Biochemist: The target is the double-headed protease inhibitor, submandibular gland, from Amniota.
Target sequence: MTCSGDQESRKGVFSQGRQIDCGEFRDPKVYCTRESNPHCGSDGQTYGNKCAFCKAMVKSGGKINLKHQGKC
Starting binder sequence: GSKLKVSVKEAKDMVKDMQKYAKKVANDPKYGDDAKEYAKLLIEHGDEFVKGAKDPDQANIDANQQADNFDDLKDIAKKDAS

A model of the two together, with the target as the first chain:
């Protein structure tokens, strides 16, 4: 595994608004905590945190995407 | 889950109804540890929501998240019942 910063560093800041790594939250058995970190989905819904957004995105088969972080 | 826009009181009532089901799952021996653990988390976070919810916009966000967790609990419980 390379420790180069080009993969996790600053790749295209605003085009990255739709790129979100949901790997850890793709498991449907992961319970989403109440941590407040809102994410705005392309469906117009504000999700309370990344976990809630990611689970919704997976359930939609990728039809819901990240519009931007923060409340819609 | 549902993307409802409701009052704070209605959101609390929805979460309380979800907790009633979760309590049955948590206390019924036919369910396995996965379902029971998920149910306990839903009950605990529901209690925190009901105690603290004041802002309608935030209450709707939180209640919708609980509704999604509730849907996941139902699916887990269906798979985890003996």
């Amino acid at each position: 595994m390379t420790c180069s910063g080009d993969q996790e560093s600053r790749k295209g800041v605003f085009s990255q608004g739709r790129q979100i790594d949901c790997g850890e939250f793709r498991d449907p058995k992961v319970y989403c905590t109440r941590e407040s970190n809102p994410h705005c989905g392309s469906d117009g819904q504000t999700y309370g945190n990344k976990c809630a957004f990611c689970k919704a995105m997976v359930k939609s088969g990728g039809k819901i995407n990240l519009k931007h972080q923060g409340k819609c | 889950g549902s993307k409802l826009k409701v009052s704070v009181k209605e959101a609390k009532d929805m979460v309380k109804d979800m907790q009633k089901y979760a309590k049955k799952v948590a206390n019924d021996p036919k369910y396995g540890d996965d379902a029971k653990e998920y149910a306990k988390l839903l009950i605990e976070h529901g209690d925190e929501f009901v105690k603290g919810a004041k802002d309608p916009d935030q209450a709707n966000i939180d209640a919708n998240q609980q509704a999604d967790n509730f849907d996941d609990l139902k699916d887990i419980a269906k798979k985890d019942a003996s």

Structural biologist: Everything we say about structure or binding here comes from computed predictions; none of it has been measured.

Biochemist: Trial 1 is Asp72Phe, in the binder's helix 3. Asp72 forms salt bridges with two lysines of the target, Lys55 and Lys59. What happens when an aromatic ring replaces that acid?

Structural biologist: The change is predicted to diminish binding, so the starting design remains the parent. The model finds no settled position for Phe72, and both salt bridges are gone. The likely reason is charge: phenylalanine has none to offer two lysines.

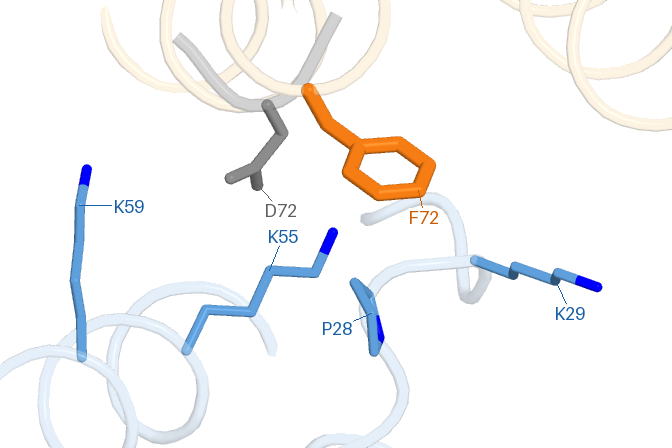
Close-up of Asp72Phe, with the old side chain in gray, the new one in orange and the target's Pro28, Lys29, Lys55 and Lys59 in blue. Only one of the repeated predictions is pictured each time, with dashes for its possible hydrogen bonds; a bond that most other predictions lack is treated as absent in the text.

Biochemist: Trial 2 moves to helix 2 with His45Phe. The parent's His45 hydrogen-bonds to the target's Tyr31 and lies against Tyr31, Thr33 and Arg34. Does phenylalanine do as well?

Structural biologist: Predicted binding is essentially unchanged, and the parent stays. Phe45 keeps only the contact with the target's Arg34. Elsewhere, the binder's Gln66 loses its hydrogen bond to the target's Tyr31, and Asn69 no longer rests against that tyrosine. The contact list alone would suggest a loss, so it doesn't explain this result.

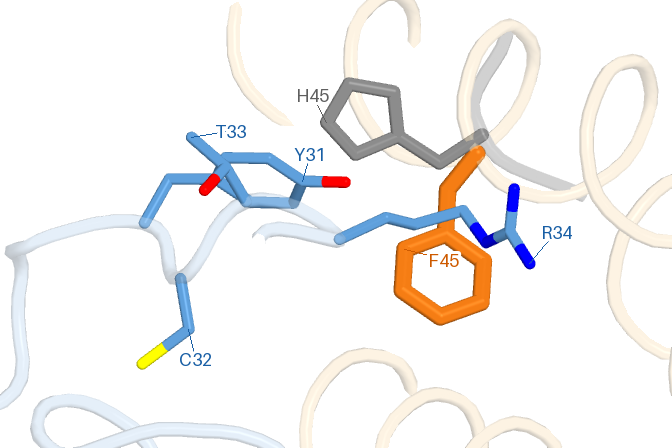
Close-up of His45Phe beside the target's Tyr31, Cys32, Thr33 and Arg34.

Biochemist: Trial 3 makes two changes at once, Lys3Thr/Gln65Trp. Lys3, in a loop, lies along the target's Gln45. Gln65, in helix 3, hydrogen-bonds to the backbone of the target's Thr33 and touches Ala52. How does the pair fare?

Structural biologist: It is expected to be a weaker binder than the parent, which is kept. Neither Thr3 nor Trp65 is placed with any confidence, so the contacts of both old residues disappear. Threonine is shorter than lysine, and tryptophan is far bulkier than glutamine, so either could be at fault. This trial can't separate them.

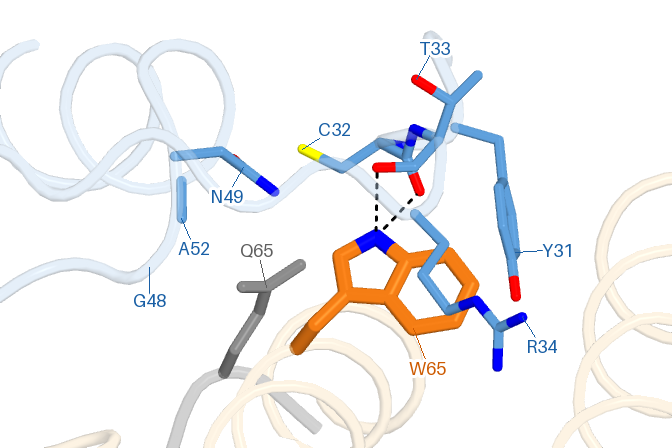
Close-up of the Gln65Trp change from trial 3, with the target's Tyr31, Cys32, Thr33, Arg34, Gly48, Asn49 and Ala52.

Biochemist: Trial 4 returns to position 45 with His45Tyr. The histidine's contacts are as before: a hydrogen bond to the target's Tyr31, plus packing against Tyr31, Thr33 and Arg34.

Structural biologist: The modelled interaction gets neither stronger nor weaker, and the parent carries on. Tyr45 still rests against the target's Tyr31 and Arg34, but gives up the hydrogen bond and the touch on Thr33. Perhaps any aromatic side chain is acceptable here, since histidine, phenylalanine and tyrosine all come out level.

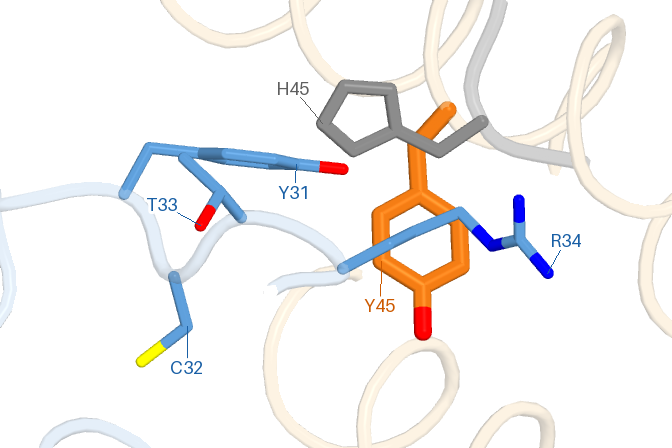
Close-up of His45Tyr beside the target's Tyr31, Cys32, Thr33 and Arg34.

Biochemist: Trial 5 is Tyr38Leu, also in helix 2. Tyr38 packs against the target's Lys29 and Tyr31 and hydrogen-bonds to Lys55. Can a plain greasy side chain stand in for it?

Structural biologist: The modelled interaction gets weaker, so Tyr38 stays in the parent. Leu38 has no reliable placement, and all three contacts go. Leucine is smaller, and its side chain can't hydrogen-bond, which probably costs it the link to the target's Lys55.

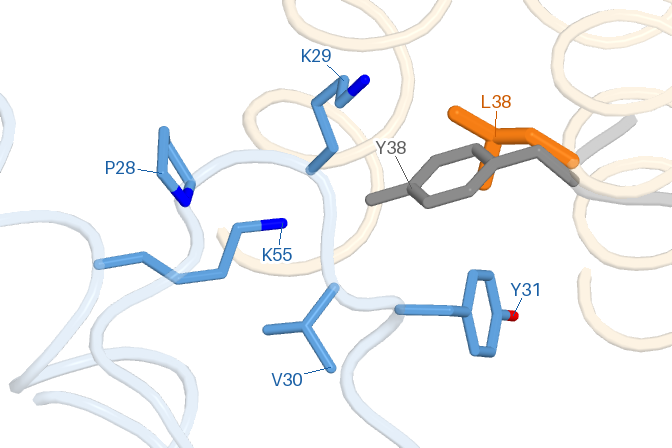
Close-up of Tyr38Leu, with the target's Pro28, Lys29, Val30, Tyr31 and Lys55.

Biochemist: Trial 6 is Asn64Leu in helix 3. Asn64 sits at the edge, only grazing the target's Gln45. Does a greasier residue gain anything?

Structural biologist: No real difference is predicted, and the parent is retained. Leu64 does lie more firmly against the target's Gln45, and the binder's Phe49 picks up the target's Arg34. Against that, His45 loses Thr33 and Gln66 loses its hydrogen bond to Tyr31. Gains and losses may simply offset each other.

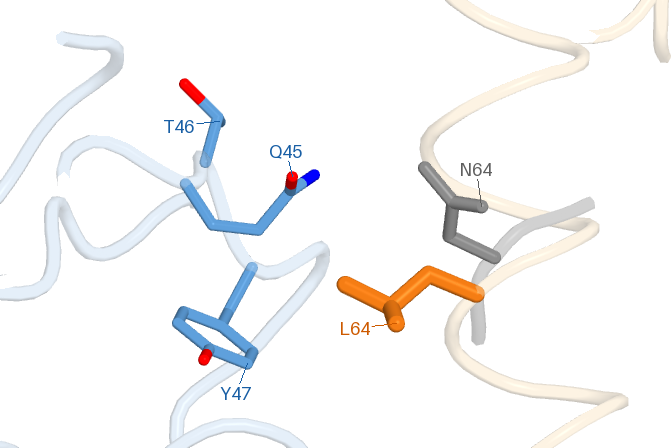
Close-up of Asn64Leu, with the target's Gln45, Thr46 and Tyr47.

Biochemist: Trial 7 is Gln66Lys, in helix 3. Gln66 has one listed contact, a hydrogen bond to the target's Tyr31. What does a positive charge do there?

Structural biologist: Binding is predicted to hold level, with no reason to replace the parent. Lys66 makes no lasting contact with the target. Phe49 of the binder gains the target's Arg34, while His45 lets go of Thr33. The hydrogen bond from Gln66 seems to be worth little by itself.

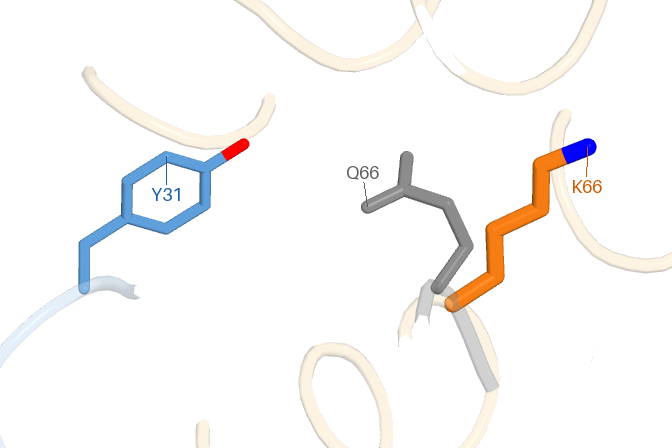
Close-up of Gln66Lys near the target's Tyr31.

Biochemist: Trial 8 tries Gln66Tyr at the same place, so the same hydrogen bond to the target's Tyr31 is at stake, this time against an aromatic ring.

Structural biologist: Again the prediction barely moves, and the parent is unchanged. Tyr66 finds no stable partner on the target either, though the binder's Asn69 gains a hydrogen bond to the backbone of the target's Cys32. With lysine and tyrosine both level with glutamine, this position looks tolerant.

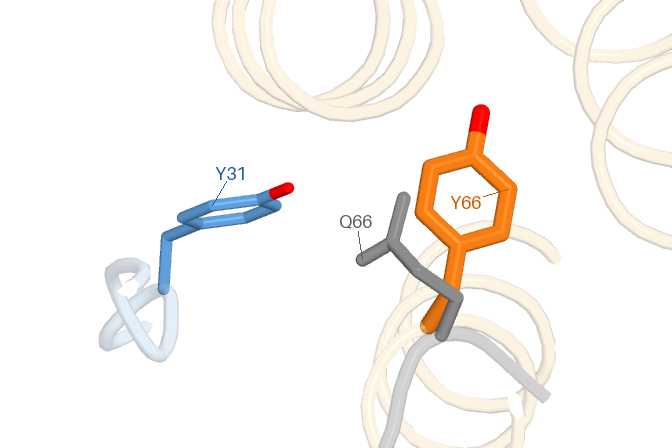
Close-up of Gln66Tyr near the target's Tyr31.

Biochemist: Trial 9 is Asn69Gln, in helix 3. Asn69 hydrogen-bonds to the target's Tyr31 and packs against it. Glutamine carries the same amide on a longer side chain. Does the length matter?

Structural biologist: It is predicted to boost binding, and Asn69Gln is carried forward in a new parent. Gln69 lies against the target's Tyr31 and Cys32, and hydrogen-bonds to the backbone of Cys32 and to Lys55. The bond to Tyr31 is lost, as is His45's contact with Thr33. The extra reach probably lets one side chain serve several target residues.

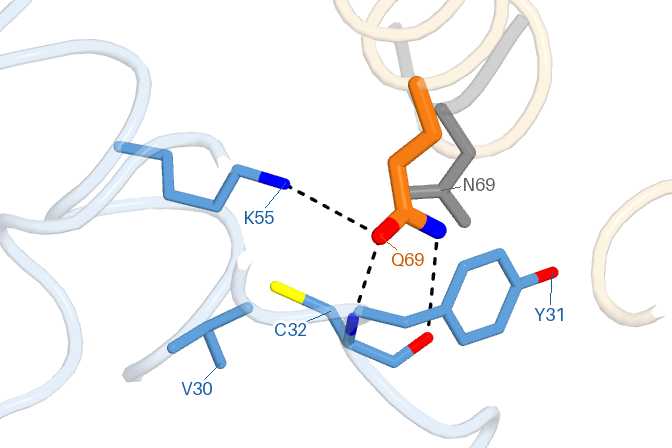
Close-up of Asn69Gln, with the target's Val30, Tyr31, Cys32 and Lys55.

Biochemist: Trial 10 adds Asp33Lys to that parent. Asp33 is in helix 2 and has no lasting contact with the target. Does reversing its charge register at all?

Structural biologist: Hardly: predicted binding stays where it was, and so does the parent. Lys33 makes no steady contact either, which fits a residue that takes no direct part in the interface.

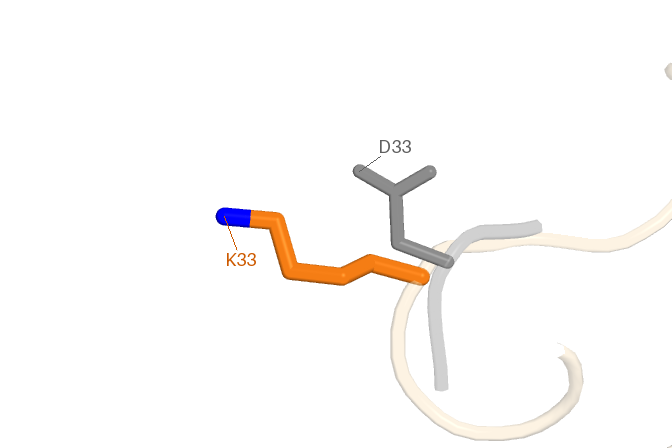
Close-up of Asp33Lys, with no target residue near enough to be drawn.

Biochemist: Trial 11 combines that change with a second one in helix 2, Asp33Lys/Lys40Arg. Like Asp33, Lys40 has no steady contact with the target.

Structural biologist: The pair is expected to be a stronger binder, and both changes enter the parent. Yet neither Lys33 nor Arg40 touches the target steadily. The binder's Phe49 gains packing against the target's Arg34, while Leu41 loses a backbone hydrogen bond to Tyr31. Asp33Lys alone made no difference, so the gain depends on having Arg40. Whether Arg40 would manage without Lys33 is untested, and the contacts don't clearly explain the benefit.

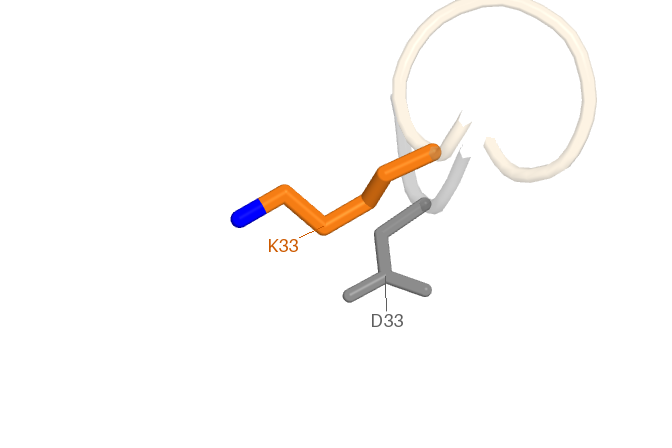
Close-up of the Asp33Lys change from trial 11, with no target residue near enough to be drawn.

Biochemist: Trial 12 is Ile61Thr, in helix 3. In the current parent, Ile61 rests against the target's Thr46. How does a smaller, more polar residue do?

Structural biologist: This one is predicted to diminish binding greatly, and the parent keeps Ile61. Thr61 makes only faint contact with the target's Thr46, Tyr47 and Gly48. Leu41 regains its backbone hydrogen bond to Tyr31, but that doesn't rescue the design. Losing greasy bulk is the likely cause.

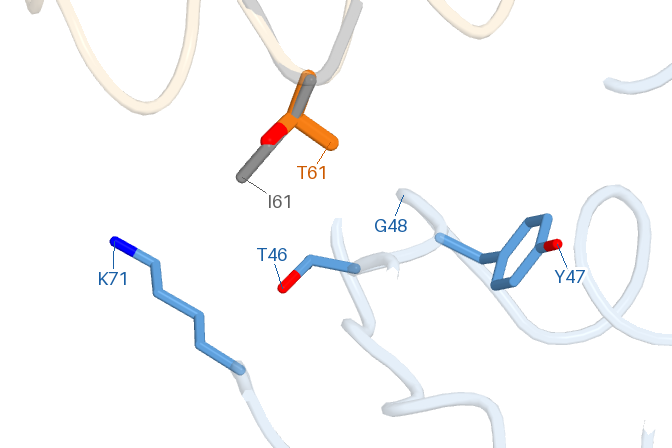
Close-up of Ile61Thr, with the target's Thr46, Tyr47, Gly48 and Lys71.

Biochemist: Trial 13 is Gln69Asn, which puts the original residue back into the current parent. Gln69 now packs against the target's Tyr31 and Cys32, and hydrogen-bonds to Lys55 and the backbone of Cys32.

Structural biologist: The modelled interaction gets much weaker, so Gln69 remains. Asn69 recovers a hydrogen bond to the target's Tyr31, still packs against it and still bonds to the backbone of Cys32. What it gives up is the packing on Cys32 and the hydrogen bond to Lys55. That agrees with the idea that the longer side chain helps through its reach.

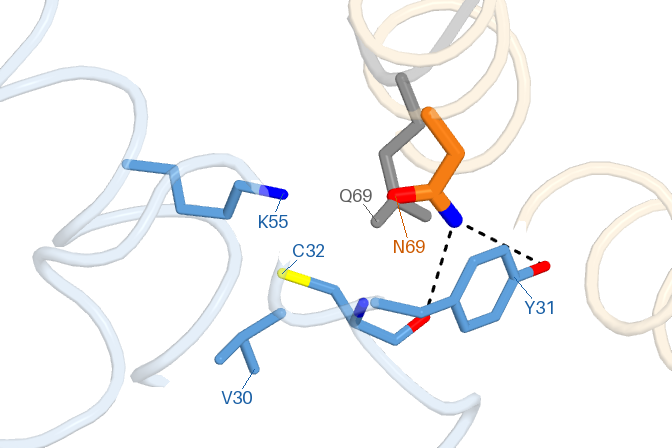
Close-up of Gln69Asn, with the target's Val30, Tyr31, Cys32 and Lys55.

Biochemist: Trial 14 is Gln65Tyr. Gln65 hydrogen-bonds to the backbone of the target's Cys32 and Thr33 and packs against Ala52. Here position 65 changes by itself.

Structural biologist: A far weaker binder is expected, and the parent holds. Tyr65 has no dependable position in the model, and the glutamine's contacts vanish. Tyrosine can hydrogen-bond too, so its bulky ring is the likelier problem.

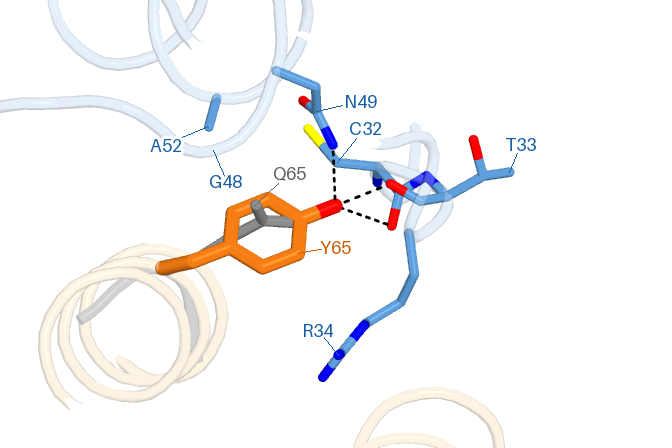
Close-up of Gln65Tyr, with the target's Cys32, Thr33, Arg34, Gly48, Asn49 and Ala52.

Biochemist: Trial 15 is Asp34Glu, in helix 2. Asp34 packs against the target's Lys29 and forms a salt bridge with it. Glutamate has the same charge, one carbon further out.

Structural biologist: Even so, the change is predicted to diminish binding, and Asp34 stays in the parent. Glu34 keeps both the packing and the salt bridge. Elsewhere, Leu41 gains a backbone hydrogen bond to the target's Tyr31, and Phe49 loses Arg34. The added length may fit less well, but the contacts give no firm explanation.

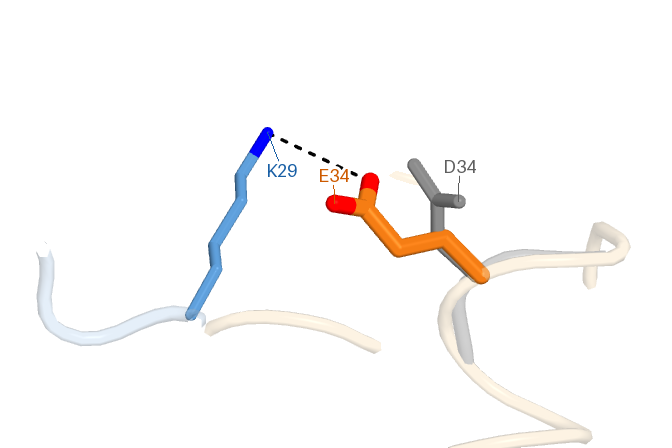
Close-up of Asp34Glu at the target's Lys29, with the old binder laid onto the new pose.

Biochemist: Trial 16 is Leu41Lys, in helix 2. Leu41 packs against the target's Tyr31. Can lysine hold that spot?

Structural biologist: It is expected to be a weaker binder, so the parent is untouched. Lys41 still lies against the target's Tyr31, and its backbone hydrogen-bonds to that residue. The contacts look intact, so the penalty may come from placing a charge where a greasy side chain sat.

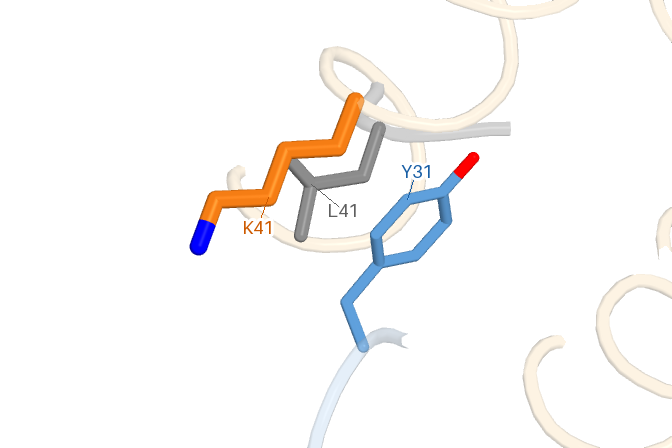
Close-up of Leu41Lys at the target's Tyr31.

Biochemist: Trial 17 is Arg40Lys/Gln69Asn, restoring two original residues together. Arg40 has no steady contact with the target, while Gln69 has its packing on Tyr31 and Cys32 and its hydrogen bonds to Lys55 and the Cys32 backbone.

Structural biologist: Predicted binding drops sharply, and the parent keeps both residues. Lys40 touches nothing steadily, Asn69 retains only its packing against the target's Tyr31, and Phe49 loses Arg34. Gln69Asn alone already brought a large loss, so it could account for much of this one; the share due to Arg40Lys is unclear.

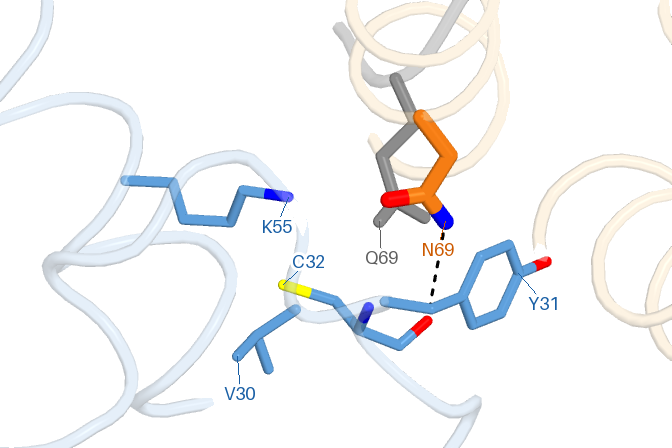
Close-up of the Gln69Asn change from trial 17, with the target's Val30, Tyr31, Cys32 and Lys55.

Biochemist: Trial 18 is Leu42Met, in helix 2. Leu42 packs against the target's Tyr31. Both residues are greasy, but methionine is longer and more flexible.

Structural biologist: The modelled interaction gets stronger, and Met42 joins the parent. It packs against the target's Tyr31 just as leucine did, and the binder's Asp62 now also packs against Arg34. Methionine's flexibility may suit the tyrosine's surface better, though the contacts barely differ.

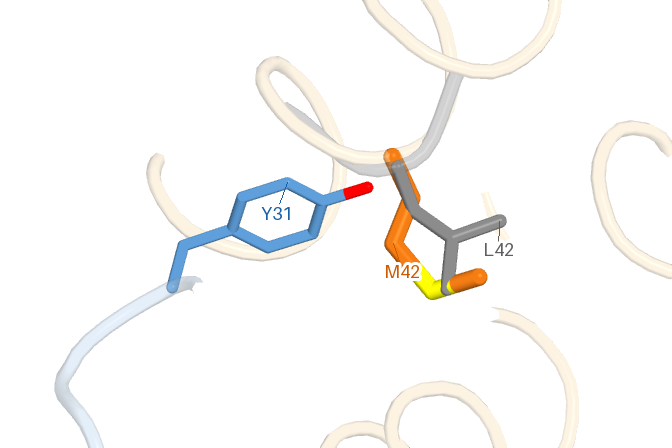
Close-up of Leu42Met at the target's Tyr31.

Biochemist: Trial 19 is Lys20Ala, in helix 1, where Lys20 has no steady contact with the target.

Structural biologist: No meaningful shift is predicted, and the parent stands. Ala20 doesn't touch the target either, as expected for a residue away from the interface.

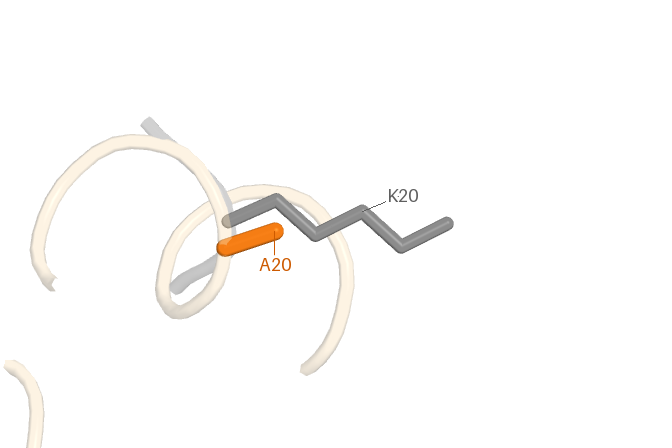
Close-up of Lys20Ala, with no target residue near enough to be drawn.

Biochemist: Which design finishes as the overall best?

Structural biologist: The parent from trial 18, carrying Asp33Lys, Lys40Arg, Leu42Met and Asn69Gln. It is predicted to bind much more strongly than the starting design, through a confidently modelled interface.
Final binder sequence: GSKLKVSVKEAKDMVKDMQKYAKKVANDPKYGKDAKEYARLMIEHGDEFVKGAKDPDQANIDANQQADQFDDLKDIAKKDAS

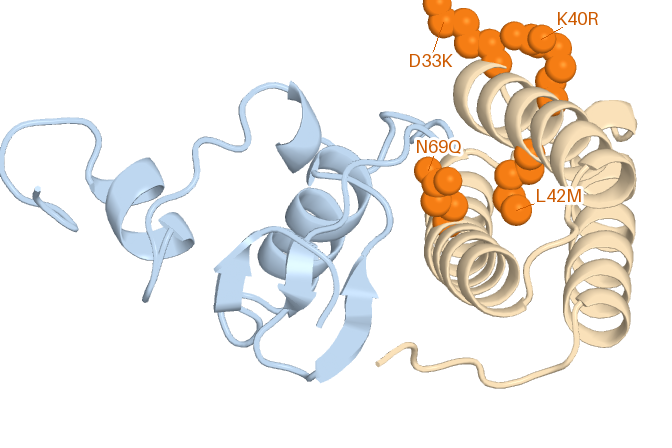
The whole final complex, with the target in pale blue, the binder in pale orange and the side chains that differ from the start as orange spheres.

Biochemist: So what does this target want from a binder?

Structural biologist: The predictions favor a greasy and aromatic patch around the target's Tyr31, ringed by well-placed polar and acidic groups. In helix 2, that means tyrosine at 38, leucine at 41 and methionine at 42; leucine at 38 and lysine at 41 both cost binding. Position 45 accepts histidine, phenylalanine or tyrosine.

Biochemist: And the charged and polar positions?

Structural biologist: The target's lysines favor acids: Asp72 for Lys55 and Lys59, and Asp34 for Lys29, where even glutamate does worse. Gln69 is the clearest lesson, since asparagine is predicted to be inferior in every comparison. Gln65 should also stay: tyrosine is much worse there, and tryptophan failed to help, though it was tried only alongside Lys3Thr. Ile61 needs its greasy bulk near the target's Thr46.

Biochemist: Where is there freedom?

Structural biologist: Positions 64 and 66 tolerate the swaps tried, as do 20 and 33, which lie off the interface. Arg40 appears useful alongside Lys33, for reasons the contacts don't show. Above all, avoid trading an acid that faces lysines for a greasy ring, forcing a bulky ring in at 65, or shortening the side chains at 61 and 69.